# Antibody variants against an HTH cro/C1-type domain-containing protein

The target is an HTH cro/C1-type domain-containing protein, or one domain of it: MISYKKLWHVLLDKDLKKKDLIMLAGVSSYTISKLNRGDNVTTDVLQRICKGLDCDLSDIMELVPDEDESTARD

The starting antibody Fv, its heavy chain (HC) and light chain (LC) each numbered sequentially: VH: EVQLVQSGAEVKKPGESLKISCKGSGYIFTDGFIGWVRQMPGKGLEWMGMINPKLGIVYYSEKFKVQVTISADKSISTAYLQWSSLKASDTAMYYCARTRVKFAGILFYWGQGTLVTVSS VL: DIVMTQTPLSLSVTPGQPASISCRSSQSLLDDEGDNNLHWYLQKPGQSPQLLIYEASNRFSGVPDRFSGSGSGTDFTLKISRVEAEDVGVYYCMQTIQQPLTFGQGTKVEIK

In silico complex, binder last:
Amino acid sequence: MISYKKLWHVLLDKDLKKKDLIMLAGVSSYTISKLNRGDNVTTDVLQRICKGLDCDLSDIMELVPDEDESTARD
Amino acid sequence: EVQLVQSGAEVKKPGESLKISCKGSGYIFTDGFIGWVRQMPGKGLEWMGMINPKLGIVYYSEKFKVQVTISADKSISTAYLQWSSLKASDTAMYYCARTRVKFAGILFYWGQGTLVTVSS
Amino acid sequence: DIVMTQTPLSLSVTPGQPASISCRSSQSLLDDEGDNNLHWYLQKPGQSPQLLIYEASNRFSGVPDRFSGSGSGTDFTLKISRVEAEDVGVYYCMQTIQQPLTFGQGTKVEIK
């Protein structure tokens, strides 16, 4: 699954609120709500966020184990 | 002190091009966005769009997207609004306004306005 | 687009009396962080607009305390406790919860 926890850390480090993405990245409040829930967003949204924050995709998202993956053998 | 100084009033004919300017001072120009607001004679305020001068990203109101071009030259702390072919309906006062990176979209500081008159 | 509707469109006030301007939005301006993305501007005659109130209730620097803002969600109010001659002009509400940014139609305040 994809986690957006890194995005929230980037915002915190820059002293920004989640709503600041509306103007910085041209996203809607609905899109911010989707990111909060961990719902899927388009790659266009992710690109605009990275451009607005001047960072890369790896700075705002990461793959985390699914429950089934976390129980897999080493 | 934060200041936005706009270029002077313009009198133009339909079909002519025009580029008006907004020069920022008293802050780091790339630390905020510049927005453009139109006020037609005797009418209210209309947000036209804004530019992030650090990254060169422009956000247009759909109404204005094909009518104007918003740009900036960060080396001289200046934002621009331009028309390739003016119409009489472009007659209006045009304001630039600055946001901060934090609270983006709130128009904290405004230029003095540039009156554009387009008549035959 | 979010439609911002101001009432009244015109207001004639005796000096020293209170004034109240309403702004209603077609969608909620309350974000997930609990902030209302509604701002008030004054355009005095012959001048550029100036920020009065941001995020519904915060006075901008240098704005007198006779100006106050309130409301949440879709209904907001700007109050002037005692109108002075320098308060004449057109008042606009504006939302920043989504692009495009949109203003109300304006409320003209004048002294009678």

All structures here are predicted, and effects on binding are computed from them rather than measured.

## 1. LC E33→D and LC I97→L

LC E33, in CDR-L1, lies against target K17 and hydrogen-bonds to the backbone of target K18. LC I97, in CDR-L3, touches target S29. With both swaps, predicted affinity is about the same, and the starting design stays the baseline.

LC D33 keeps those contacts and adds a bond to the target K19 backbone. LC L97 only grazes the target, and LC Q99 loses its bond to the target I22 backbone. These small changes may offset each other.

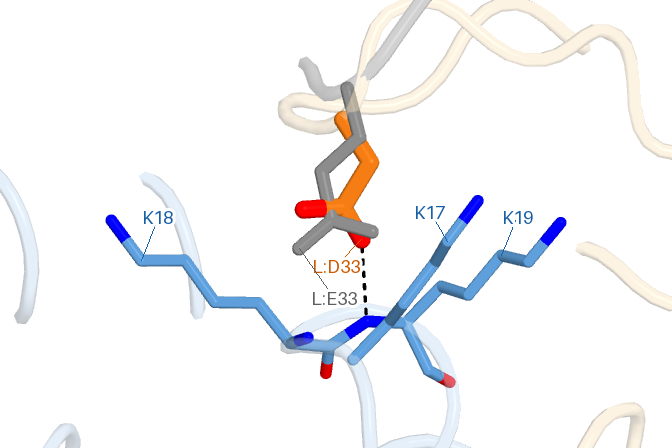
LC E33→D beside target K17, K18 and K19, with the old side chain gray, the new one orange and target residues blue. Each close-up shows one of several predicted models, with close polar atoms joined by dashes; the discussion ignores those that don't recur across predictions.

## 2. HC F33→L

The aromatic ring of HC F33, in CDR-H1, rests on target L24. The computed verdict on leucine is beneficial, and this mutant becomes the baseline.

HC L33 sits against target M23 instead. HC N52 gains hydrogen bonds to the backbone of target M23 and L24, and HC K54 forms a salt bridge with target D54, while HC L55 and I57 give up some packing. The smaller side chain probably lets neighboring CDR-H2 settle into better polar contacts.

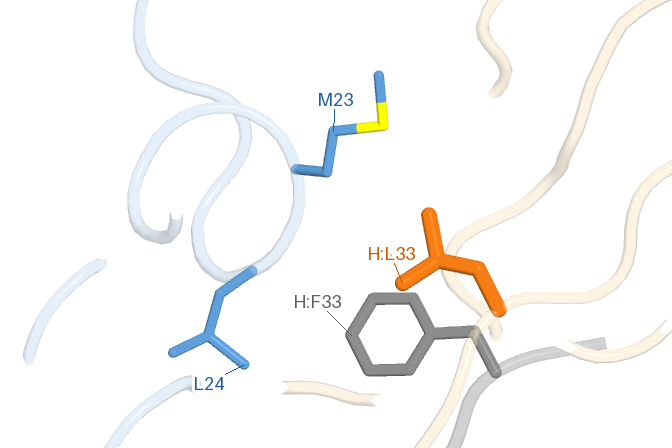
HC F33→L with target M23 and L24.

## 3. LC Q99→E

LC Q99, in CDR-L3, leans on target M23. Our model estimates that swapping its amide for a carboxylate leaves binding essentially unchanged, so the baseline stands.

LC E99 only brushes that methionine, which suggests that the original contact contributes little.

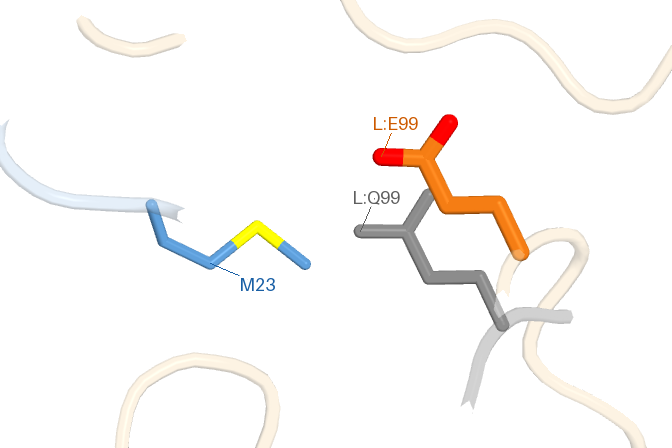
LC Q99→E with target M23.

## 4. HC G105→Q and LC E33→D

HC G105, in CDR-H3, hardly reaches target M23, while LC E33 contacts target K17 and the K18 backbone. Following the two swaps, the complex is predicted to be more stable, and both enter the baseline.

HC Q105 now packs against target M23. The backbones of HC F103 and A104 gain hydrogen bonds to target D20, and HC A104 meets target L24. LC D33 still touches target K17 but lacks the backbone bond, and LC Q99 leaves target M23. Glutamine may fill space that glycine leaves empty, but neither swap is tested alone.

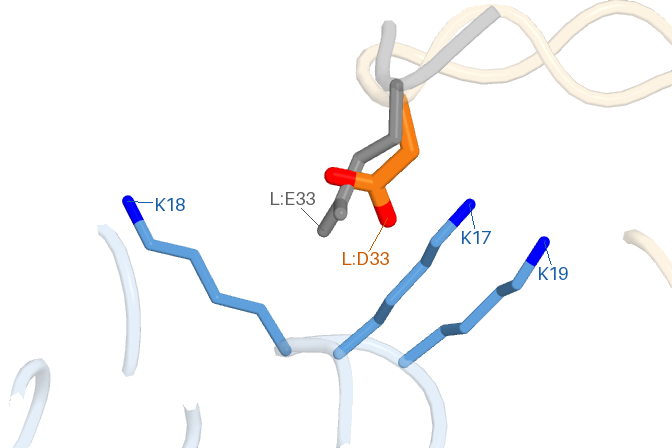
LC E33→D with target K17, K18 and K19.

## 5. HC L55→D

HC L55, in CDR-H2, nestles against target A25 and K51. Weaker binding is computed for aspartate here, and the baseline keeps leucine.

HC D55 merely skims target L24 and K51. HC N52 loses its bond to the target M23 backbone, although HC K54 and K102 gain some packing. A short, charged group is probably a poor match for an alanine methyl and the hydrocarbon stem of a lysine.

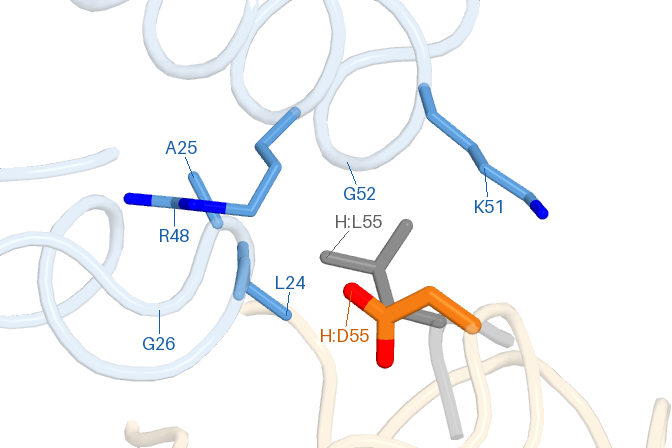
HC L55→D with target L24, A25, G26, R48, K51 and G52.

## 6. HC K54→Q and LC N37→I

HC K54, in CDR-H2, forms a salt bridge with target D54, and LC N37, in CDR-L1, lightly touches target K19. In this double mutant, the modelled interaction is greatly weakened. Neither swap is kept.

HC Q54 hydrogen-bonds to the target K51 backbone but cannot make the salt bridge. LC I37 presses against target K19. Losing a charge pair and crowding a lysine with a nonpolar group could both be costly, and their effects cannot be separated here.

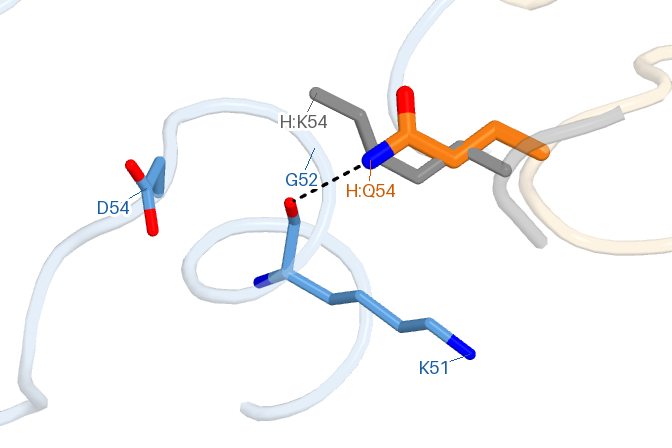
HC K54→Q with target K51, G52 and D54.

## 7. HC K54→R

This swap replaces the same lysine, the partner of target D54, with another positive residue. Predicted affinity worsens, and lysine stays.

HC R54 makes only glancing contact with target K51, G52 and D54, and the salt bridge is gone. Charge alone seems insufficient: arginine's broad, flat tip may not fit where lysine's small amine does.

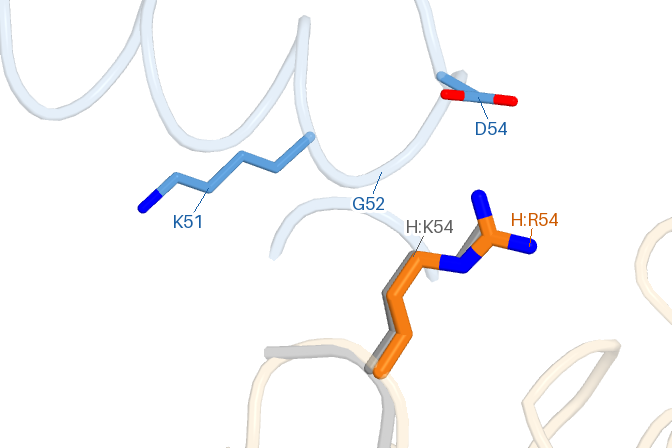
HC K54→R with target K51, G52 and D54.

## 8. HC V101→R

HC V101, in CDR-H3, makes hydrophobic contact with target L16 and L24. The prediction judges arginine beneficial, and this mutant becomes the baseline.

HC R101 gives up target L16 but keeps L24, hydrogen-bonds to the target G52 backbone and forms a salt bridge with target D54. HC K54 also gains a bond to the target K51 backbone. Arginine offers both a nonpolar stem and a charged tip, and its new bonds apparently outweigh repulsion from nearby target K14.

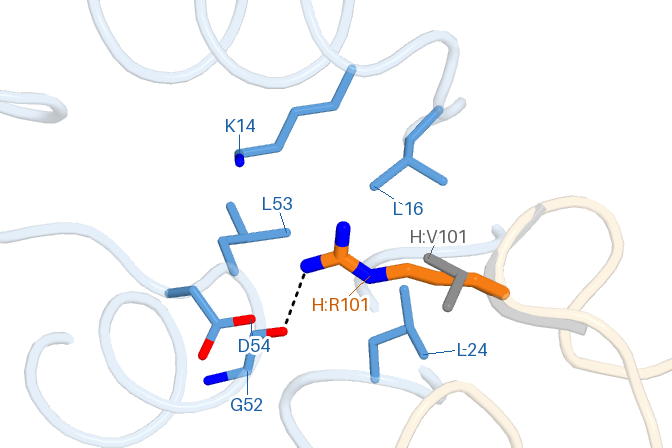
HC V101→R with target K14, L16, L24, G52, L53 and D54.

## 9. LC D32→S

LC D32, in CDR-L1, has no consistent target contact in the baseline. Our model estimates about the same binding with serine, and the swap is not carried forward.

LC S32 finds no steady partner either, so this particular negative charge appears dispensable.

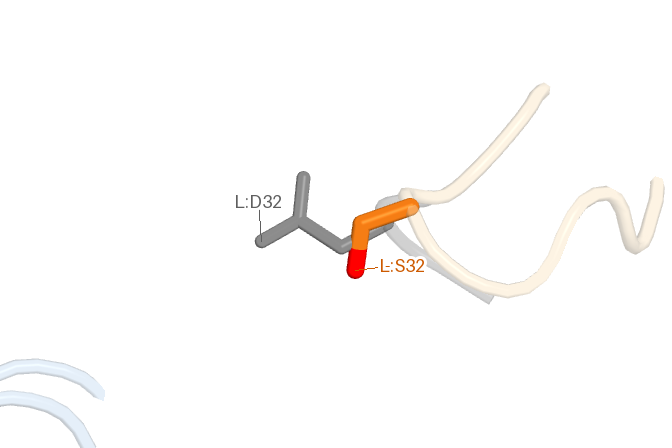
LC D32→S, with no target residue close enough to draw.

## 10. HC D31→F

HC D31, in CDR-H1, just grazes target L24. Following the swap to phenylalanine, the predicted complex is less stable, so aspartate remains.

HC F31 makes no lasting target contact, and framework residue HC K74 is no longer near the like charge of target K51. These contacts do not explain the loss.

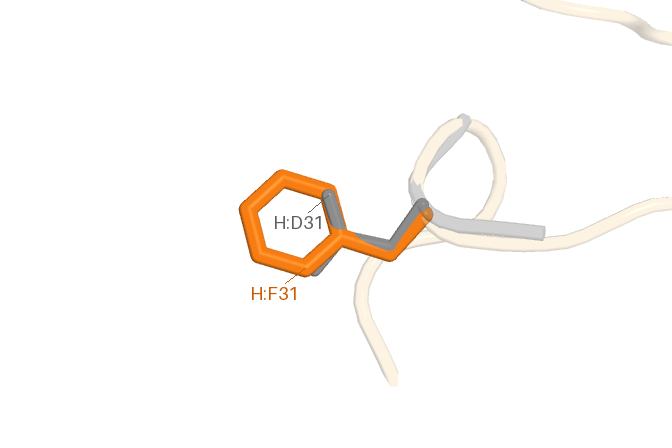
HC D31→F, with no target residue near enough to show.

## 11. HC R101→V and HC F103→G

Both positions lie in CDR-H3. HC R101 engages target L24, G52 and D54, and HC F103 bonds through its backbone to target D20. The pair is computed to bind more weakly, and the baseline holds.

HC V101 returns to target L16 and L24 without arginine's polar bonds, while HC G103 retains the backbone bond. HC A104 loses packing and HC Y59 a hydrogen bond, although CDR-L1 gains contacts with target K19. Mutant 8 suggests that removing arginine is costly; glycine's share is unknown.

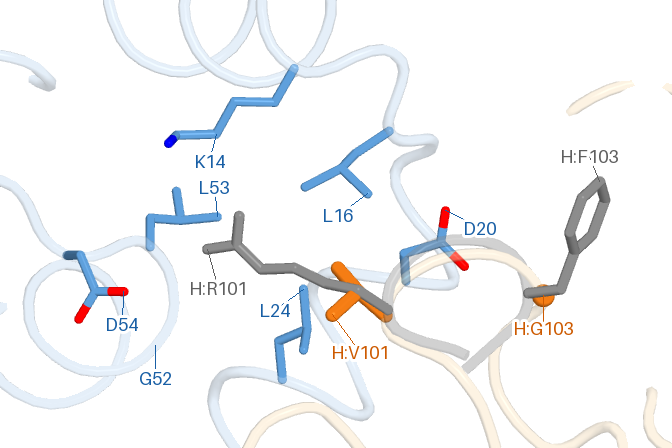
HC R101→V and HC F103→G with target K14, L16, D20, L24, G52, L53 and D54.

## 12. LC L101→F

LC L101, in CDR-L3, does not reliably touch the target in the baseline. In the phenylalanine mutant, the modelled interaction is preserved, and the baseline keeps leucine.

The larger ring also makes no steady contact, which probably accounts for the tolerance.

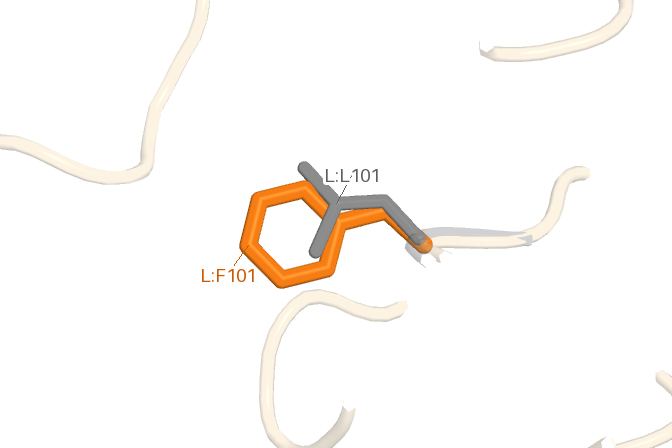
LC L101→F, with no target residue within drawing range.

## 13. HC M50→E and HC L55→Y

In CDR-H2, HC M50 brushes target M23, and HC L55 rests on target A25 and K51. With both swaps, predicted affinity worsens sharply, and neither is adopted.

The binder shifts on the target. HC E50 has no stable target partner, while HC Y55 lies across target L24, A25, G26 and R48 and bonds to the target L24 backbone. Other contacts appear, but HC N52 loses its bond to target L24, and HC K54 loses both its salt bridge and its hydrogen bond. Tyrosine's bulk, the new charge near target M23, or both may displace the loop.

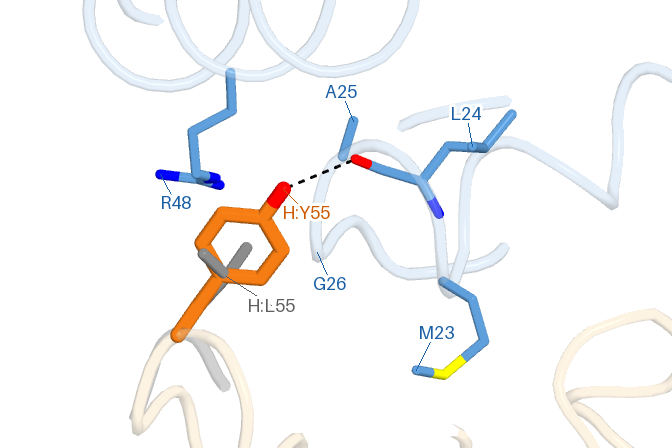
HC L55→Y with target M23, L24, A25, G26 and R48, the old binder laid onto the new pose.

## 14. HC L55→P

Here proline replaces the leucine that contacts target A25 and K51. The computed verdict is detrimental, and the baseline is unchanged.

HC P55 scarcely reaches target L24. HC Y59 picks up target G26, but HC K54 loses its bond to target K51, and HC R101 its salt bridge with target D54. Proline's short reach and constrained backbone probably disturb both the packing and the polar contacts nearby.

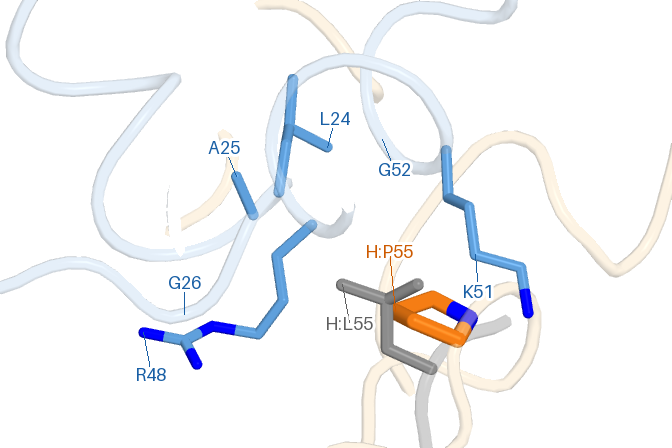
HC L55→P with target L24, A25, G26, R48, K51 and G52.

## 15. LC D31→R

LC D31, in CDR-L1, forms a salt bridge with target K19. Our model estimates that arginine diminishes binding, so aspartate is retained.

LC R31 lies against that lysine, bringing two positive charges together. LC D33 loses contact with target K17, and HC K54 and Y59 lose bonds to the target backbone. Turning attraction into repulsion is the likely cause.

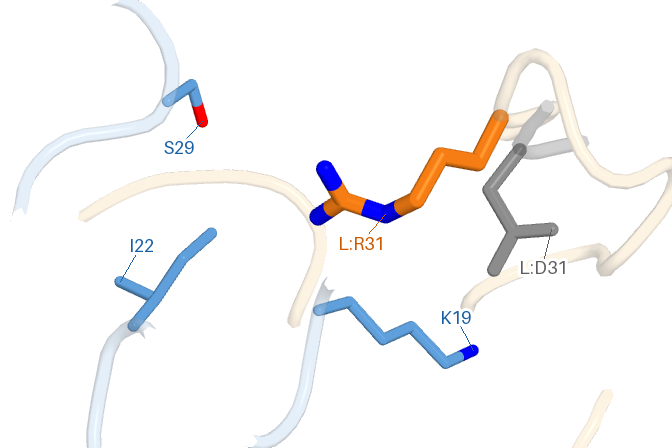
LC D31→R with target K19, I22 and S29.

## The best design and what the predictions favor

Mutant 8 ranks highest, carrying HC F33→L, HC V101→R, HC G105→Q and LC E33→D. It is predicted to bind far better than the start, and its interface is modelled with moderate confidence.

Its sequence: VH: EVQLVQSGAEVKKPGESLKISCKGSGYIFTDGLIGWVRQMPGKGLEWMGMINPKLGIVYYSEKFKVQVTISADKSISTAYLQWSSLKASDTAMYYCARTRRKFAQILFYWGQGTLVTVSS VL: DIVMTQTPLSLSVTPGQPASISCRSSQSLLDDDGDNNLHWYLQKPGQSPQLLIYEASNRFSGVPDRFSGSGSGTDFTLKISRVEAEDVGVYYCMQTIQQPLTFGQGTKVEIK

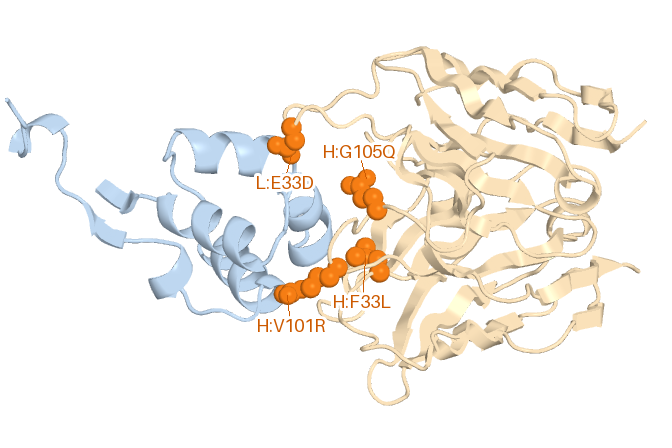
The whole final complex, with the target pale blue, the binder pale orange and side chains that differ from the start as orange spheres.

Around target M23, L24 and A25, the predictions favor medium-sized hydrophobic side chains, namely leucine at HC 33 and HC 55. HC A104 and Q105 add packing, although glutamine's own contribution is not isolated. HC N52 and Y59 hydrogen-bond to the target backbone here, and the CDR-H3 backbone bonds to target D20.

Around this center, they favor complementary charges. Target D54 pairs with lysine at HC 54 and arginine at HC 101, and target D15 with HC K102. Target K19 takes the acids LC D31, D35 and E55 along with polar LC N37, and LC D35 also pairs with target K17.

The predictions disfavor phenylalanine at HC 31 or HC 33, aspartate or proline at HC 55, and arginine at HC 54 or LC 31. The largest predicted losses come from HC K54→Q with LC N37→I, and from HC M50→E with HC L55→Y. LC 32, 99 and 101 tolerate the swaps tried but gain nothing from them.